Target: hydrogenase maturation factor HypA from Lachnospiraceae.

Target sequence: MHELGIVFHIAKKVESIAVENHVSHVAKVVLEIGEVSTVVPSYLEDCWKWKCTKSGILKDCALEIEMIPAVTFCEDCEKTYGTVEHGKTCPYCGSEHTYLVQGNEHTIKEIVVYEEDRDDNVDEKAENHALEEIEHEDNGAMPIAEETSKKAESFEE

Starting binder sequence: QREWEFNGRILRYMVRENILILAYRADANTFRFRVVEFDGEISEEEIERFLERFAEFLEEVLQ

Structure prediction before any mutation:
């Protein structure tokens, strides 16, 4: 199912961002879904609801879908027009030298978190601990080498 | 994580390959991460221009 695969990909990316930023719970995810993306919003919402029951970080996480209208640009008259109504044929000049400018998205726009679910104490403890034991400088480096090299592969699923 | 200042507002952001993640406070109780994917490698100039436009947008919307 197309929508289920999208939900797994989105959830994995959201969870990765949340962990990296010391977030224990995500309140809402805002997605941009293109009008001609072939995504059925109600199916996507159902898949999202199910996925959230399997994730502590995403438990009860709301999904907001922003539909992106499909817009096509005509190369001959340099005007844009609504893709769904006119397709590949420019309504102003009849040209078929046209291409889609937007409307096939299924991407994360925003991740919304309550302030109480951000763990600022972890960053403060690490900084204070470094000041107490060795000195004042904190490189701010997580053990990132393994995360950075392995994160790129998380996009494939 | 980097910080960028515009008109007294601090924007925190991260860059991961072709993805820009901006962290900002939406109101007293909520924090948001705006996620932006670029088509290719992101230059520092592209980052700065986006941050300027985003800060102006936030001033219009939040105030």
């Amino acid at each position: 199912m197309h929508e289920l695969g999208i939900v797994f990909h989105i959830a994995k990316k959201v969870e990765s961002i949340a962990v990296e930023n010391h977030v224990s719970h995500v309140a809402k995810v805002v997605l941009e879904i293109g009008e001609v993306s072939t995504v059925v919003p109600s199916y996507l919402e159902d898949c999202w609801k199910w996925k959230c029951t399997k994730s502590g970080i995403l438990k009860d996480c709301a999904l907001e879908i922003e539909m992106i209208p499909a817009v096509t640009f005509c190369e001959d008259c340099e005007k844009t027009y609504g893709t769904v109504e006119h397709g590949k044929t420019c309504p102003y000049c009849g040209s078929e030298h046209t291409y889609l400018v937007q409307g096939n998205e299924h991407t994360i726009k925003e991740i919304v978190v309550y302030e109480e679910d951000r763990d600022d104490n972890v960053d403060e403890k690490a900084e204070n601990h470094a000041l107490e034991e060795i000195e004042h400088e904190d490189n701010g480096a997580m053990p990132i080498a393994e995360e950075t090299s392995k994160k790129a592969e998380s996009f494939e699923e | 994580q980097r910080e960028w200042e515009f008109n007294g507002r601090i924007l925190r952001y991260m860059v991961r390959e072709n993805i820009l993640i901006l962290a900002y406070r939406a109101d007293a109780n909520t924090f948001r991460f705006r996620v932006v994917e670029f088509d290719g490698e992101i230059s520092e100039e592209e980052i700065e221009r986006f941050l300027e436009r985003f800060a102006e947008f936030l001033e219009e919307v939040l105030q």

All structures here are computed, and every statement about binding is a prediction from a modelled interface, not a measurement.

## Mutant 1: Y24Q

Binder Y24, on strand 3, hydrogen-bonds to target E110 and lies against it. The predicted effect of Y24Q on binding is strongly unfavorable. No reliable complex emerges. Glutamine can still form hydrogen bonds, so the ring's reach and broad surface probably matter.

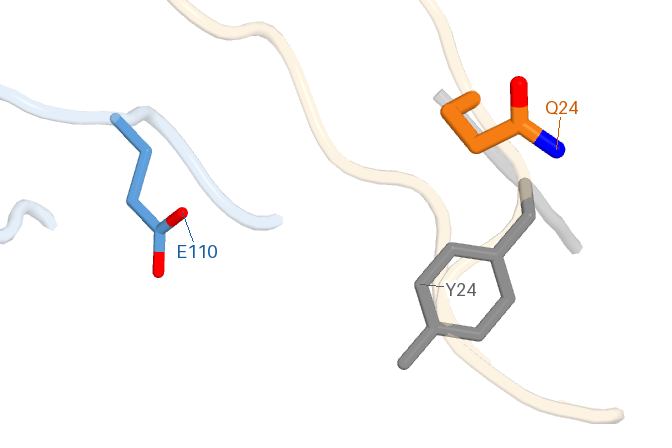
Y24Q beside target E110, with the old side chain gray, the new one orange and target residues blue. These views use one predicted model apiece and draw its polar contacts as dashes; a bond that most other predictions lack is treated as absent in the text.

## Mutant 2: V35D

Binder V35, on strand 4, touches target I108 and makes a backbone hydrogen bond with K109. Relative to the parent sequence, V35D seems to strongly disfavor complex formation in the model. The binder has no dependable placement. Burying a carboxylate beside isoleucine is likely costly, and aspartate suits strands poorly.

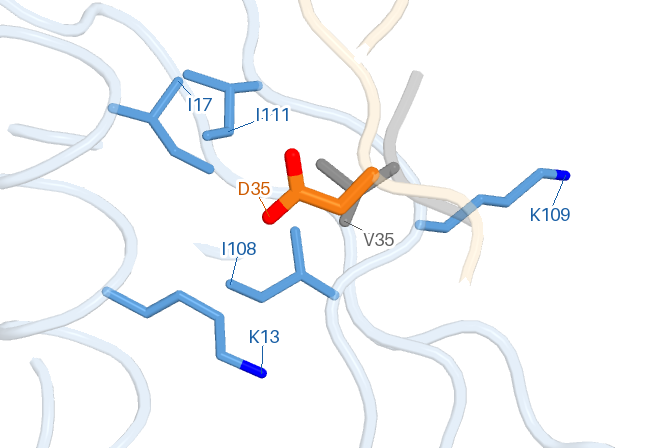
V35D laid onto the parent pose, near target I17, I108, K109 and I111.

## Mutant 3: V35P

Proline now replaces the same valine beside target I108 and K109. V35P is expected to weaken binding. P35 touches I17 and I108, but the K109 hydrogen bond disappears, and the binder moves, with its Y24 no longer resting against E110. Proline is nonpolar but lacks a backbone NH, which probably disrupts strand pairing.

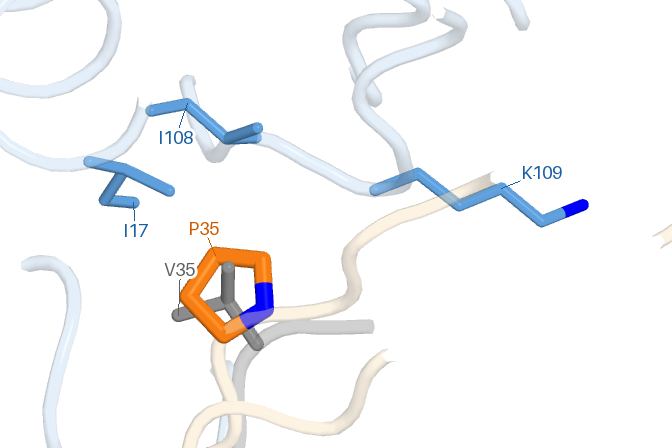
V35P with target I17, I108 and K109.

## Mutant 4: R16N and F31Y

Binder R16, on strand 2, forms a salt bridge with target E20. F31, on strand 4, pairs with the V113 backbone and contacts R118. For this pair, predicted binding is steady, and the parent sequence stays. N16 only grazes E20, while Y31 keeps both contacts and adds E115. The salt bridge may be dispensable, or the substitutions may offset each other.

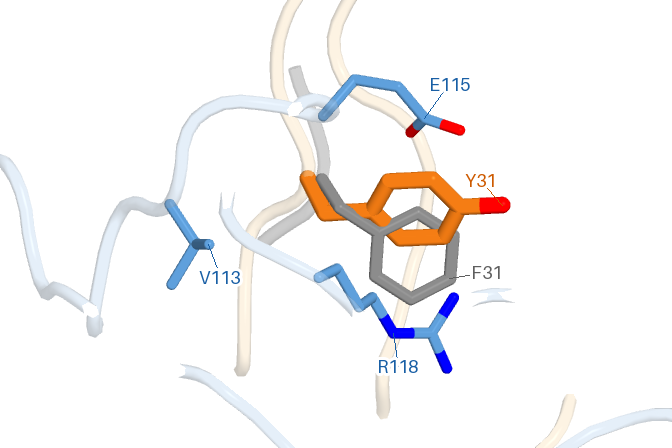
F31Y with target V113, E115 and R118.

## Mutant 5: F31Y and R34W

F31Y, beside target V113 and R118, now accompanies a substitution at binder R34, a strand 4 residue that touches K109 and forms a salt bridge with E110. This mutant probably binds much worse, according to the model. No trustworthy arrangement is found. Since Y31 is tolerated in mutant 4, suspicion falls on the bulky, uncharged W34, though it is not tested alone.

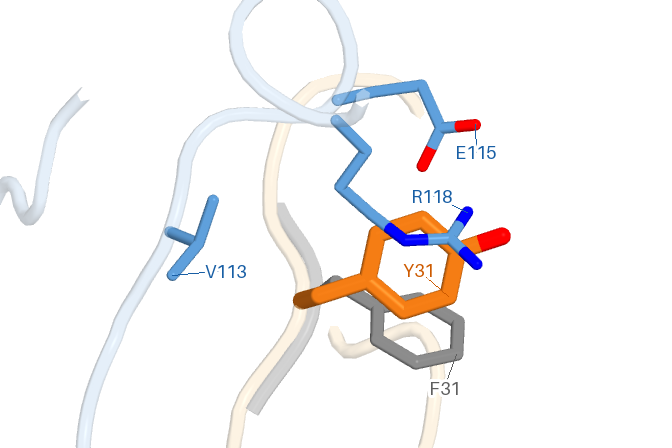
F31Y laid onto the parent pose, near target V113, E115 and R118.

## Mutant 6: F31H and F33W

Binder F31 contacts target V113 and R118. F33, also on strand 4, sits among N21, V23, I111 and V113 and pairs with the I111 backbone. Predicted affinity is greatly diminished versus the parent sequence. Yet H31 adds hydrogen bonds to E115 and R118, and W33 also reaches I17. The binder moves and its Y24 stops resting against E110. Tryptophan may crowd the site, but the contacts neither explain so large a drop nor single out one substitution.

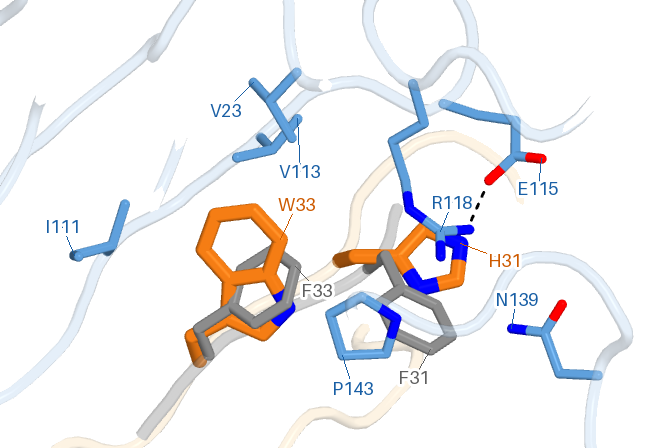
F31H and F33W with target V23, I111, V113, E115 and R118.

## Mutant 7: R25K

Binder loop residue R25 forms a salt bridge with target E115, near the similarly charged R118. R25K has essentially no predicted effect on binding and is not kept. K25 retains the bridge and avoids R118 as the binder adjusts. Either positive side chain appears to serve.

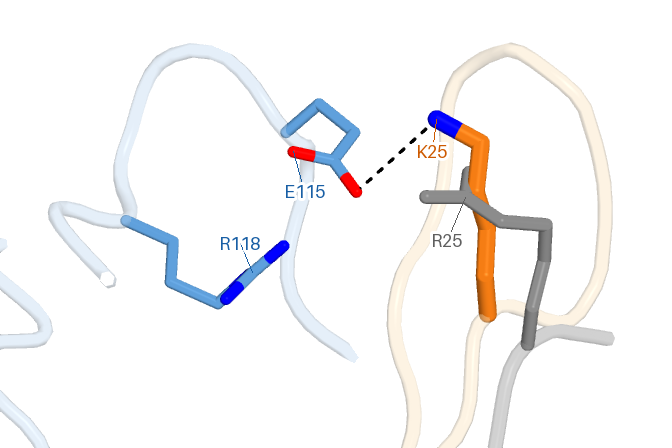
R25K with target E115 and R118.

## Mutant 8: R34E

This substitution reverses the charge of binder R34, which touches target K109 and bridges to E110. Against the parent sequence, R34E appears to strongly disfavor the modelled complex. The docking becomes uncertain, plausibly because attraction to E110 turns into repulsion.

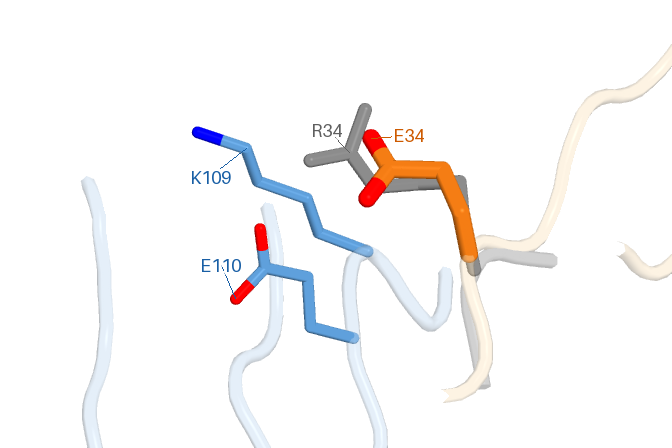
R34E with target K109 and E110.

## Mutant 9: L51K

Binder L51, in the helix, has no persistent contact with the target. L51K is expected to improve binding, and this mutant becomes the parent sequence. The binder sits differently, but K51 makes no lasting contact either, so direct interactions do not explain the gain. Added positive charge might suit this acidic target.

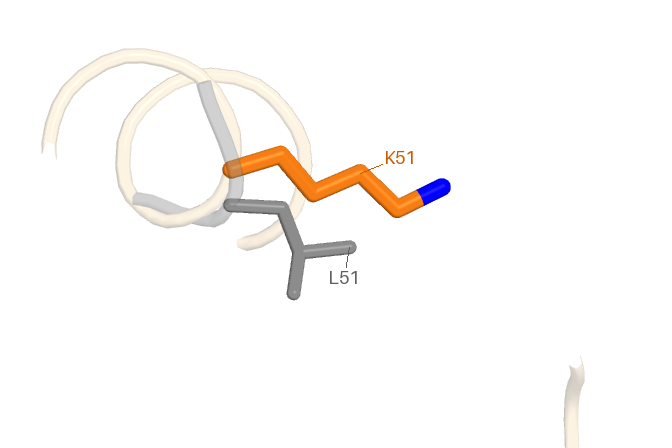
L51K, with no target residue close enough to draw.

## Mutant 10: R32K and F57E

Binder R32, on strand 4, touches target V112 and bridges to E110, with the positive K28 nearby. Helix residue F57 has no regular target partner. For this pair, computed binding holds level, and neither substitution is kept. In an altered pose, K32 preserves the E110 and V112 contacts and clears K28, while E57 stays unengaged. Retaining the positive charge is probably sufficient at position 32.

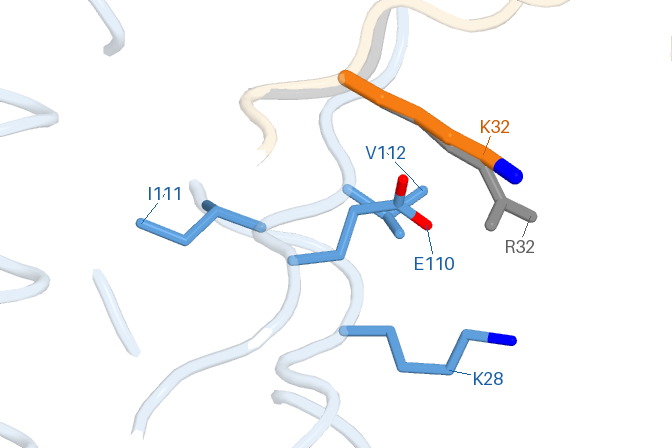
R32K with target K28, E110, I111 and V112.

## Mutant 11: R2K and A23H

Binder R2, on strand 1, makes no lasting target contact, and A23, on strand 3, only brushes target M142. The model suggests this mutant probably binds worse. The binder is repositioned, and neither new residue engages the target consistently, leaving the decline unexplained.

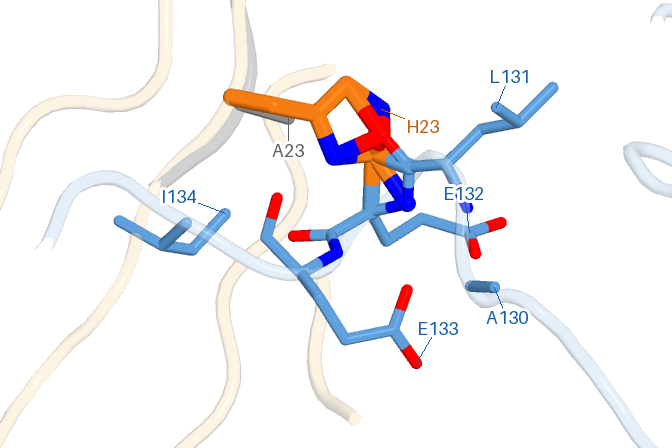
A23H near target A130, L131, E132, E133 and I134.

## Mutant 12: E3D and R34Y

Binder E3, on strand 1, has no stable target partner, whereas R34 contacts K109 and E110. Computed affinity falls far below that of the parent sequence. D3 remains unengaged. Y34 touches both target residues but cannot form the salt bridge, and binder Y24 loses its packing against E110. Together with mutants 5 and 8, this points to a need for positive charge at position 34.

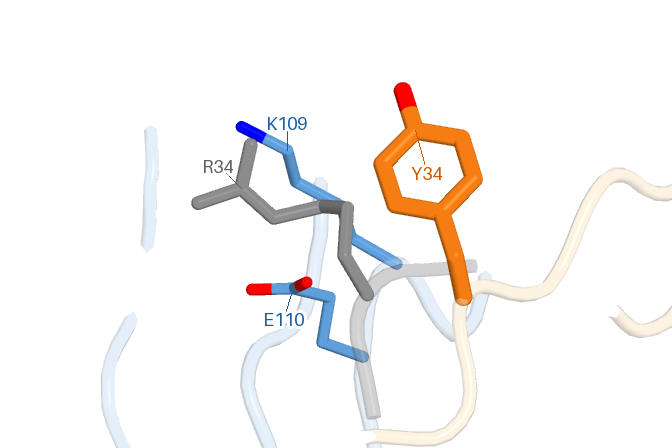
R34Y with target K109 and E110.

## Mutant 13: F57H

Binder helix residue F57, which lacks sustained target contact, is now replaced alone. The predicted effect of F57H on binding is negligible, so the parent sequence stands. The pose changes, but H57 gains no consistent partner. As in mutant 10, this position seems permissive.

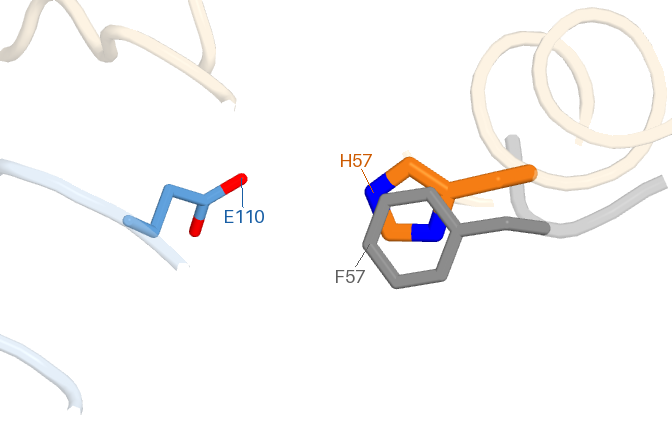
F57H with target E110.

## Mutant 14: R32L and F33L

Binder R32 contacts target E110 and V112, and F33 nestles among N21, V23, I111 and V113. Compared with the parent sequence, the pair seems to heavily disfavor complex formation in the model. No credible binding geometry results. L32 cannot form a salt bridge and L33 may underfill the nonpolar patch; either or both could be responsible.

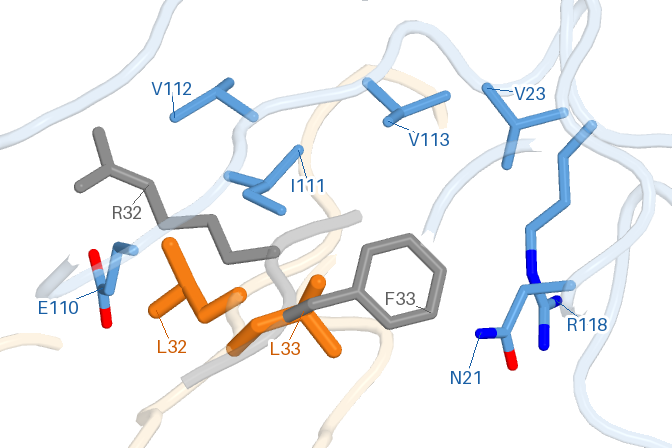
R32L and F33L laid onto the parent pose, near target N21, V23, E110, I111, V112 and V113.

## Mutant 15: L11M and R25Y

Binder L11, on strand 2, skims target M142, and R25 bridges to E115. These substitutions are expected to weaken binding sharply. In a changed pose, M11 has no lasting contact, and Y25 hydrogen-bonds to E115 and R118. Since lysine is tolerated at position 25, losing the charge is a plausible cause, though L11M may contribute.

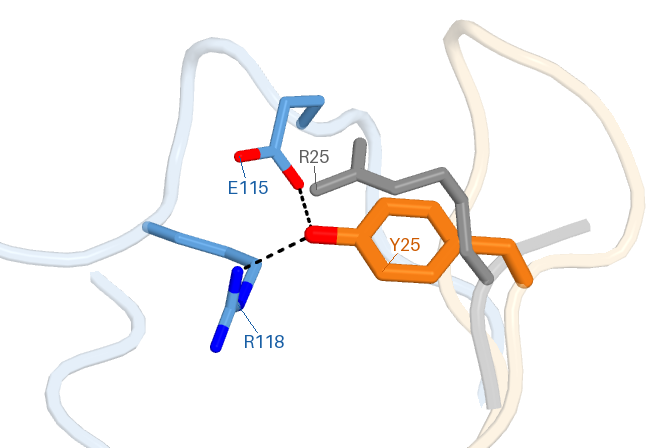
R25Y with target E115 and R118.

## Mutant 16: R2K

Binder R2, with no persistent target contact, is now substituted alone. For R2K, predicted binding is lower. The binder lies differently and K2 also lacks a regular partner, so the contacts offer no reason. R2K could account for the decline in mutant 11 without A23H.

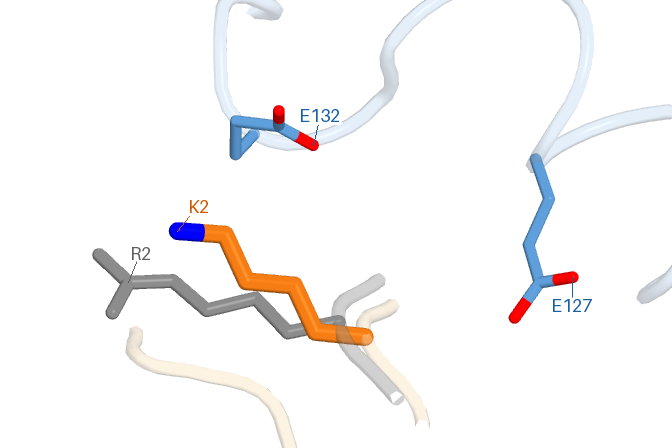
R2K with target E127 and E132.

## Mutant 17: A23Q

Binder A23 makes only glancing contact with target M142. The A23Q mutant is predicted to bind about equally, and it is not carried forward. Q23 hydrogen-bonds to R118 in a different pose. Such a bond may merely replace one with water.

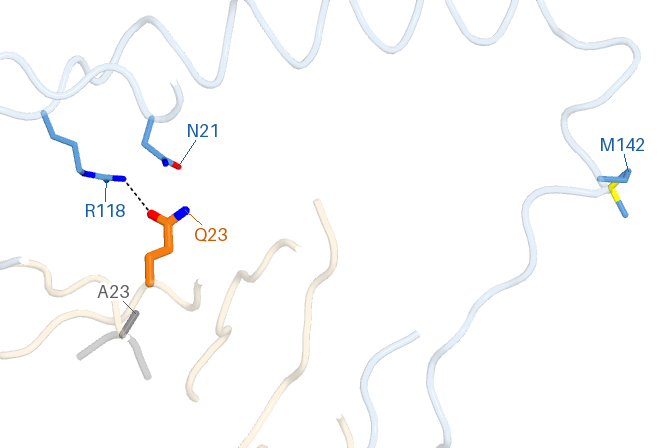
A23Q with target N21, R118 and M142.

## Mutant 18: A23G and T30V

Binder A23 lightly contacts target M142, and T30, on strand 4, rests against Y114. Predicted affinity is improved over the parent sequence, and both substitutions are kept. The binder settles differently, G23 has no lasting contact, and V30 remains against Y114. Swapping a hydroxyl for a methyl may suit that aromatic neighbor, but neither substitution is tested alone.

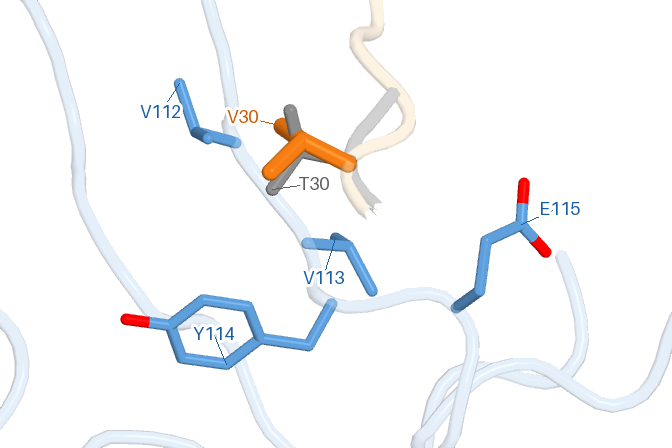
T30V with target V112, V113, Y114 and E115.

## The resulting design

The best design overall carries A23G, T30V and L51K. It is predicted to bind far better than the start, with a confidently modelled interface.

Final sequence: QREWEFNGRILRYMVRENILILGYRADANVFRFRVVEFDGEISEEEIERFKERFAEFLEEVLQ

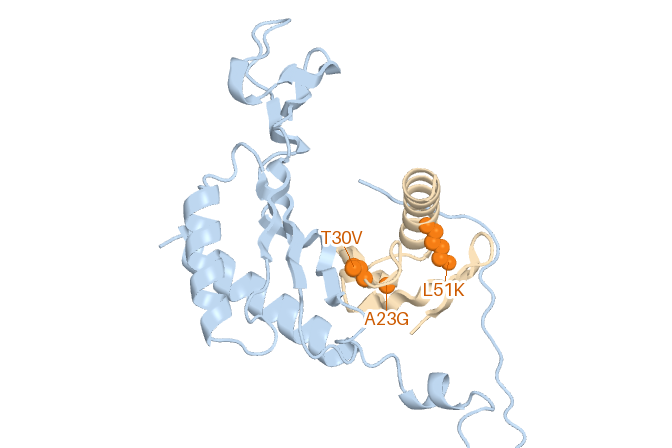
The final complex, with the target pale blue, the binder pale orange and the substituted side chains as orange spheres.

## What the predictions favor

The predictions favor a binder strand paired along the target's own, with backbone hydrogen bonds from binder N29, F31, F33 and V35 to target E115, V113, I111 and K109, respectively. Position 35 suits a nonpolar residue with a backbone NH, and position 30 accommodates valine against Y114. Position 31 appears to accept phenylalanine or tyrosine. Phenylalanine is the safest choice at 33, where larger and smaller replacements both fare poorly, though only in double mutants.

Target E110 is the polar focus, met by binder Y24, R34 and arginine or lysine at 32. Target E115 appears to want either positive residue at 25. The final model also has salt bridges from binder R12, R16 and E37 to target E124, E20 and K13, respectively, although that of R16 may be expendable.

The predictions argue against aspartate or proline at 35, glutamine at 24, and removing the positive charges facing E110 and E115. Extra contacts alone do not ensure better predicted binding, and positions without lasting contacts still count: lysine is favored over leucine at 51, and arginine over lysine at 2.